The nanobody covered a largely helical surface of its target, a DUF4844 domain-containing protein, where acidic side chains and a polar loop lay alongside the aromatic residues of the C-terminal tail.

Target sequence: MQEKLNKIVRLEALKSEPKFISNDFYTGLSCKENEEELIKELNNTIDTFIENTQDKNISEQEYQKLISECLTMFNKYNLDTEDKEYIANFFEKIMDAIELETSGGALNEWLYGFKF

Starting nanobody: QVQLVESGGGLVQAGGSLRLSCAASGFDDSLYASAWFRRAPGKEREFVAYIRKDGGRTEYTDSVKGRFTISRDHAKNTVSLQMNSLRPEDTAVYYCAKIRLVGGGVETYWGQGTRVTVSA

Folding the sequences together gives this model.
Amino acid sequence: MQEKLNKIVRLEALKSEPKFISNDFYTGLSCKENEEELIKELNNTIDTFIENTQDKNISEQEYQKLISECLTMFNKYNLDTEDKEYIANFFEKIMDAIELETSGGALNEWLYGFKF
Amino acid sequence: QVQLVESGGGLVQAGGSLRLSCAASGFDDSLYASAWFRRAPGKEREFVAYIRKDGGRTEYTDSVKGRFTISRDHAKNTVSLQMNSLRPEDTAVYYCAKIRLVGGGVETYWGQGTRVTVSA
Repeated sequence: MQEKLNKIVRLEALKSEPKFISNDFYTGLSCKENEEELIKELNNTIDTFIENTQDKNISEQEYQKLISECLTMFNKYNLDTEDKEYIANFFEKIMDAIELETSGGALNEWLYGFKF
Repeated sequence: QVQLVESGGGLVQAGGSLRLSCAASGFDDSLYASAWFRRAPGKEREFVAYIRKDGGRTEYTDSVKGRFTISRDHAKNTVSLQMNSLRPEDTAVYYCAKIRLVGGGVETYWGQGTRVTVSA
């Protein structure tokens, strides 16, 4: 119970973070026209994890499947290398929030195309 | 010249240990993630272990979880695979790979492989 509440609080904090902000390691979105849609997609991803974390029996494998499915929602955007790395790092923040140590290969498959 | 050289393979009895090493030269190793793949006789090459370019997050195929550990030594530009509790099904040629995203795709360098044989 407390473990689920801690995960949900961390996920909601991620939802409130500003997204696609430029810094020393990221120059910001390559295509600004997509910014609103991409922010919405990240927030929908976070909501998916919140909803499924409320399920008492969600397993590691089920979280990994959610990662894989949610990543596919970004395939339709014309993302450059930095944008893909930003999104992958954001999914790693989600993994940290739910205490998931590995994506089961979902991130690497999405980024690099090699199969697990 | 870009080179990845694997070493440390050999013959070992089941339950034993080996440590594989991959020495990288000819490129900026800090820009690449590192992985180990293996090819068993008559099978396709399969993923074994991965470590991020910054050395933080690792990933493993299920069959080696808890037995194999990937690690990286930035000072020596080497990546290692510690293989414990070896089983006959771990018998394969093990390949080191270096991977990064580049504009328009994925850049991958492969080593020539080192043979691991695990006898019953």

In the starting complex, the binder's CDR2 met the polar part, with R52 and R57 forming salt bridges to the acidic helix and E59 hydrogen bonding to the loop. Binder F37, F47, Y50, I99 and V106 gathered around target Y112, F114 and F116, while L101 and V102 of CDR3 reached target T81. Numbering is sequential along each chain and follows no antibody scheme. All structures and outcomes here were computed, not measured.

## Mutant 1: I99F and V102Y

Together, I99F and V102Y in CDR3 were predicted to be neutral for binding relative to the starting design. F99 lay against target Y112 and F114, as isoleucine had. Y102 lost the backbone hydrogen bond to target T81 and only grazed that residue. The starting design remained the current lead.

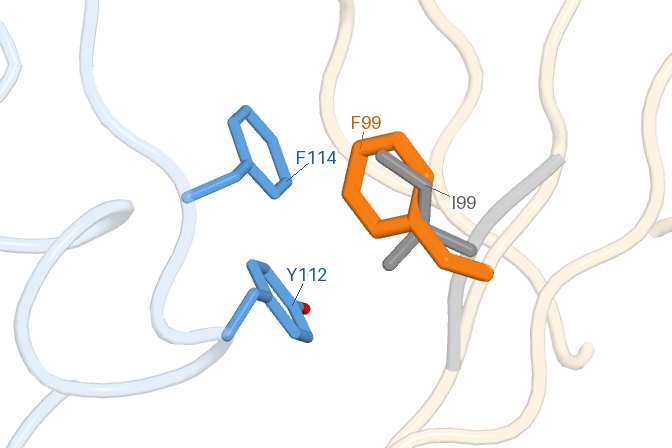
I99F beside target Y112 and F114, with the old side chain in gray, the new one in orange and target residues in blue. Each close-up shows one of several predicted models, with close polar atoms joined by dashes; the text follows the consensus of the predictions, so the two can differ.

## Mutant 2: I99F

On its own, I99F left predicted affinity about unchanged and was not kept. The ring reached target F116 as well as Y112 and F114, but binder F47 lost its contact with F114. The aromatic patch seemed to accept either hydrophobic side chain.

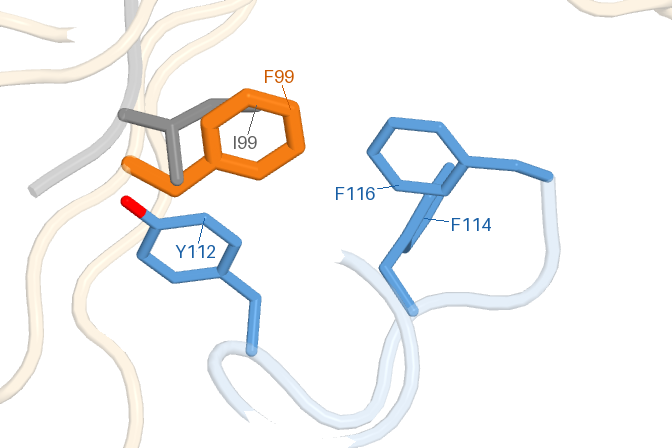
I99F with target Y112, F114 and F116.

## Mutant 3: L101W

After L101W in CDR3, the binder showed a large loss in predicted affinity. Leucine had fitted against target T81, L111 and Y112, whereas the mutant could not be placed with confidence. The indole may have been too bulky for this site.

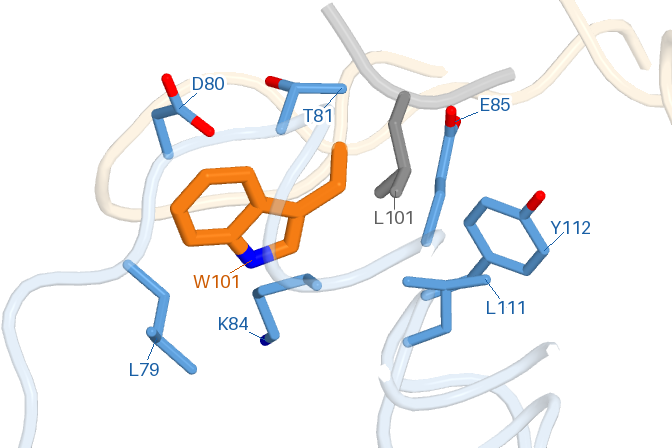
L101W with nearby target residues, including T81, L111 and Y112.

## Mutant 4: L101M

Following L101M, the nanobody was expected to bind more weakly. Again no reliable binding mode emerged, so the new contacts were unknown. Methionine is hydrophobic and close to leucine in size, which suggested that shape or flexibility also mattered. Leucine stayed.

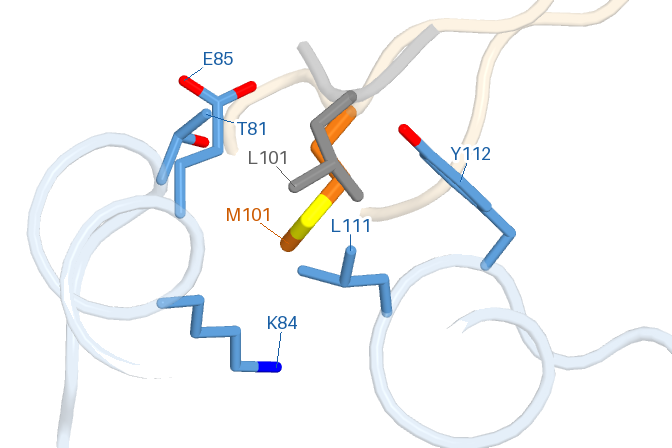
L101M with target T81, K84, E85, L111 and Y112.

## Mutant 5: L31G

L31G in CDR1 was modelled as neutral for binding and was not adopted. Neither leucine nor glycine made a consistent contact with the target, so there was apparently little to lose.

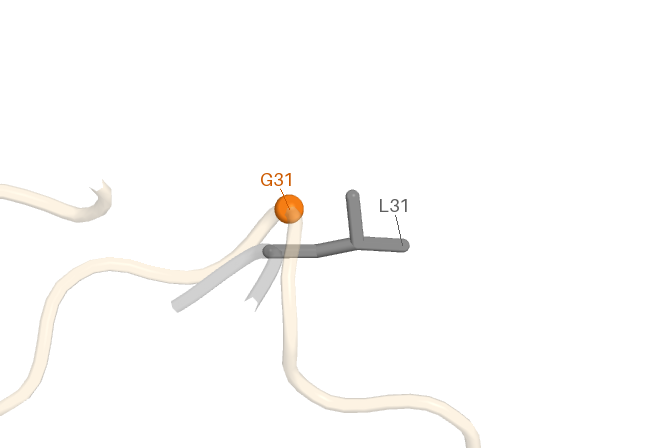
L31G, with no target residue close enough to draw.

## Mutant 6: R52K and I99F

Combining R52K in CDR2 with I99F raised predicted affinity. Arginine had rested against target E92 and formed a salt bridge with it; lysine kept the bridge and added a hydrogen bond to target N89. F99 still met target Y112 and F114. Since I99F alone had been neutral, the gain probably depended on lysine, either by itself or with the ring. Both substitutions entered the current lead.

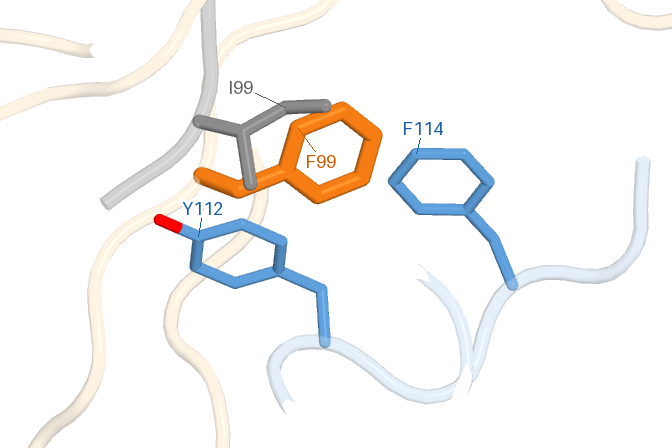
I99F with target Y112 and F114.

## Mutant 7: E59Q and F99E

With E59Q in CDR2 and F99E in CDR3, computed affinity fell far below that of the current lead. E59 had hydrogen bonded to target T102, S103 and the backbone of G105, and F99 had covered target Y112 and F114. The mutant had no dependable pose. A carboxylate among aromatic rings is plausibly costly, but the effects of the two substitutions could not be separated.

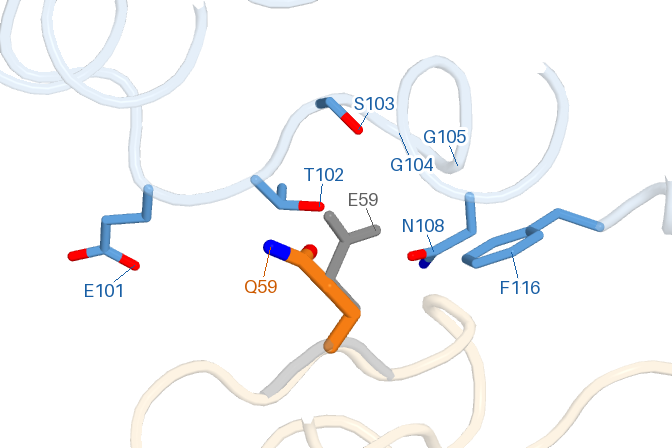
E59Q laid onto the earlier design's pose, near target residues including T102, S103 and G105.

## Mutant 8: L31G

Following L31G, now on the K52 and F99 background, the nanobody was predicted to bind about as strongly as before. Position 31 still did not engage the target. Binder E59 gained a hydrogen bond to the backbone of target S103 without evident benefit, and leucine was retained.

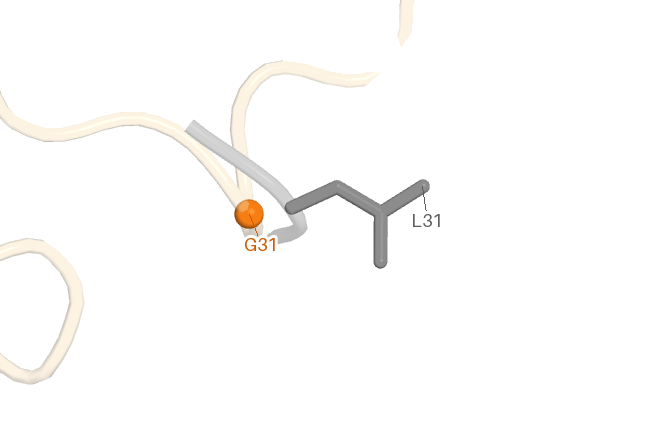
L31G, with no target residue within drawing distance.

## Mutant 9: T108Q

T108Q in the binder's CDR3 was predicted to benefit binding and joined the current lead. Neither side chain touched the target consistently. Elsewhere, binder E59 gained the bond to the target S103 backbone, and L101 lost contact with target K84. That same bond had appeared in the neutral mutant 8, so the contacts did not explain the gain.

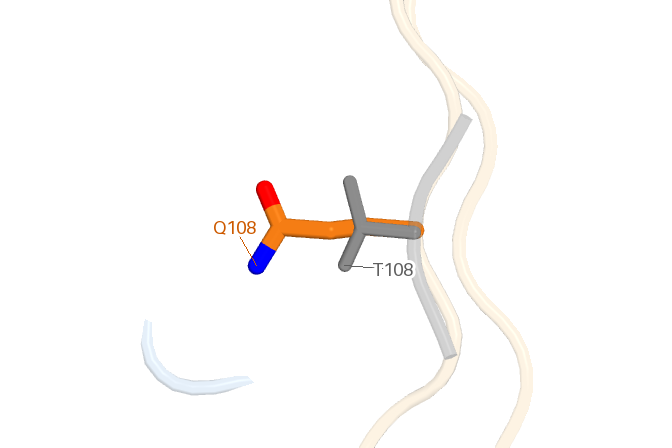
T108Q, with no target residue near enough to show.

## Mutant 10: K52R

The reversion K52R compromised predicted affinity. Arginine kept the salt bridge to target E92 but lost the hydrogen bond to N89, and binder E59 came away from target F116. This isolated the advantage of lysine, whose shorter side chain may have placed its charge within reach of both N89 and E92. K52 stayed.

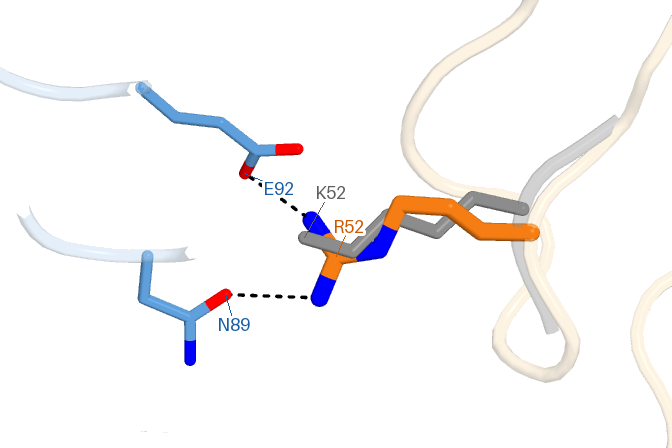
K52R with target N89 and E92.

## Mutant 11: A33M

After A33M in CDR1, the binder lost predicted affinity relative to the current lead. Alanine had touched target Y112, and methionine extended to F114 as well. The longer side chain perhaps crowded a region that other binder residues already filled, and it was not kept.

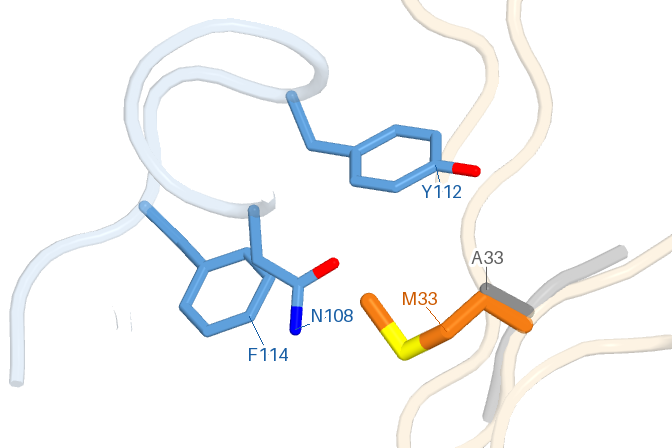
A33M with target N108, Y112 and F114.

## Mutant 12: L101P

Following L101P, the nanobody was predicted to bind far more strongly, and this mutant became the current lead. Proline preserved leucine's packing against target L111 and Y112, added K84 and E85, and hydrogen bonded to T81 through its backbone. The backbone of binder V102 gained a bond to target K84, although E59 lost its bonds to target S103. The compact, rigid ring probably held CDR3 in a shape that suited the helix, which bulky tryptophan and flexible methionine would not do.

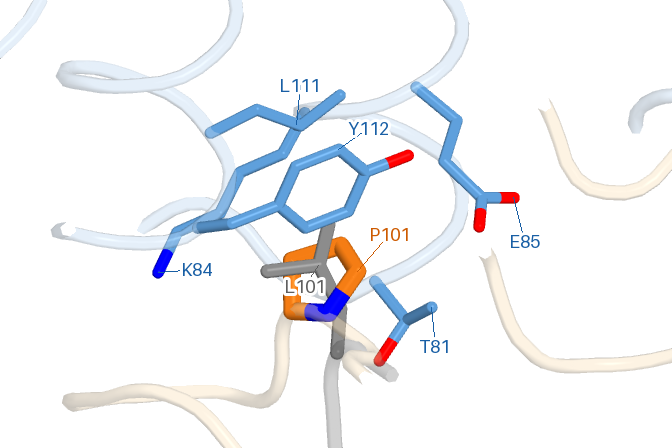
L101P with target T81, K84, E85, L111 and Y112.

## Mutant 13: K53H and P101Y

K53H in CDR2 together with P101Y was predicted to be strongly detrimental to binding. Histidine lost lysine's salt bridge to target E85 and scarcely reached it. Y101 kept contact with target T81 and K84 and bonded to the L79 backbone, but gave up E85, L111 and Y112. Binder V102 also lost its bond to K84. Either substitution could have contributed, and neither was kept.

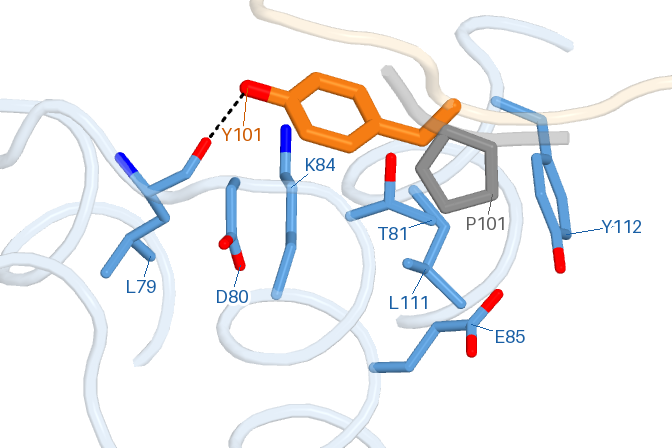
P101Y with target residues including L79, T81, K84, L111 and Y112.

## Mutant 14: E59T

E59T lowered computed affinity. Glutamate had hydrogen bonded to target T102 and lain against both T102 and F116; threonine, probably too short, made no lasting contact. Binder F37, Y50 and F99 picked up contacts with F116, while F47 lost target F114. The rearrangement evidently did not compensate, and E59 stayed.

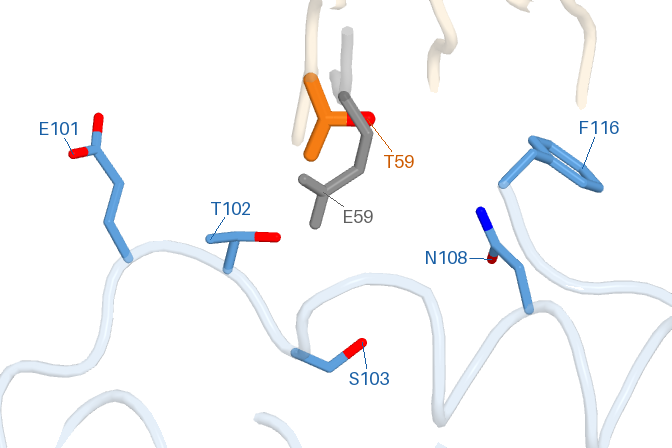
E59T with target E101, T102, S103, N108 and F116.

## Mutant 15: F99W

After F99W, the binder showed a large predicted loss in affinity. Tryptophan met target Y112 and F114 just as phenylalanine had, but other contacts shifted: binder Y50 gained interactions with target N108 and F116, while F47 lost target F114 and P101 lost target K84. The indole may have exceeded a space that held isoleucine or phenylalanine comfortably. F99 was retained.

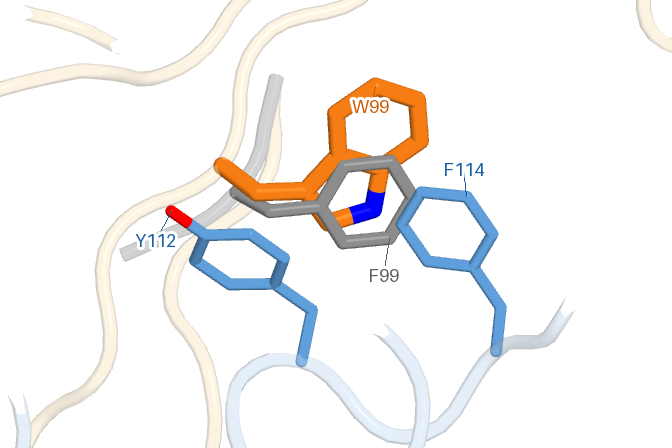
F99W with target Y112 and F114.

## Mutant 16: R57Y

Following R57Y in CDR2, the nanobody was expected to bind far more weakly. Arginine had formed salt bridges with target E92 and D96 and bonded to the E101 backbone. Tyrosine lay against target E92 and M95 and hydrogen bonded to D96 and the E92 backbone. These neutral interactions apparently could not replace a positive charge on so acidic a surface, and R57 stayed.

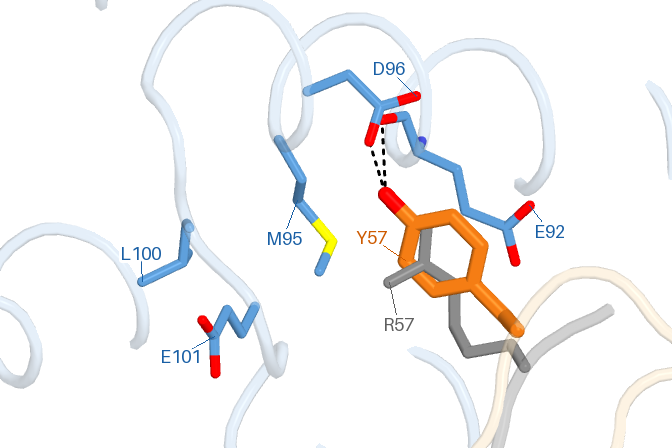
R57Y with target E92, M95, D96, L100 and E101.

## The final design

The best design was mutant 12, carrying R52K, I99F, L101P and T108Q. Its interface was modelled with confidence, and it was predicted to bind far better than the starting nanobody.

Final sequence: QVQLVESGGGLVQAGGSLRLSCAASGFDDSLYASAWFRRAPGKEREFVAYIKKDGGRTEYTDSVKGRFTISRDHAKNTVSLQMNSLRPEDTAVYYCAKFRPVGGGVEQYWGQGTRVTVSA

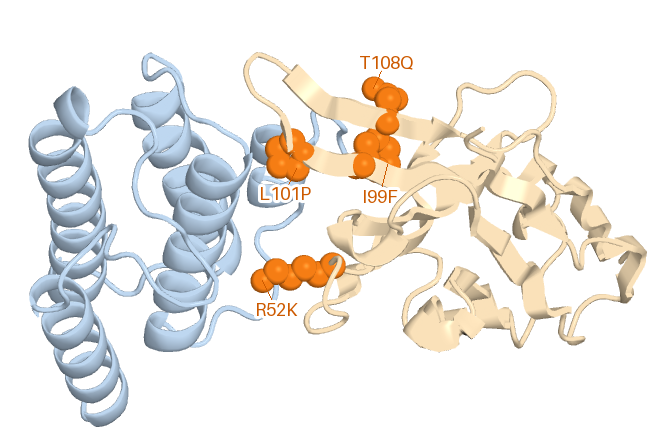
The final complex, with the target in pale blue, the binder in pale orange and side chains that differ from the start as orange spheres.

## What this target wants

The predictions favored positive charge in CDR2 facing the acidic helix: K52 at target N89 and E92, and R57 at E92 and D96. Binder K53 paired with target E85, though it was never changed alone. At binder position 59, glutamate reached the target's polar loop where threonine did not.

Against the aromatic tail, they favored isoleucine or phenylalanine at binder position 99 and a small alanine at 33, supported by F37, F47, Y50 and V106. Proline was strongly preferred at 101, where the CDR3 backbone bonded to target T81 and K84. Glutamine at binder position 108 helped for no visible reason, and position 31 tolerated glycine.

The predictions argued against tryptophan at 99 or 101, methionine at 33 or 101, and trading the charge at 57 for an aromatic ring. Glutamate at 99 and tyrosine at 101 were also suspect, though each was tested only alongside another substitution.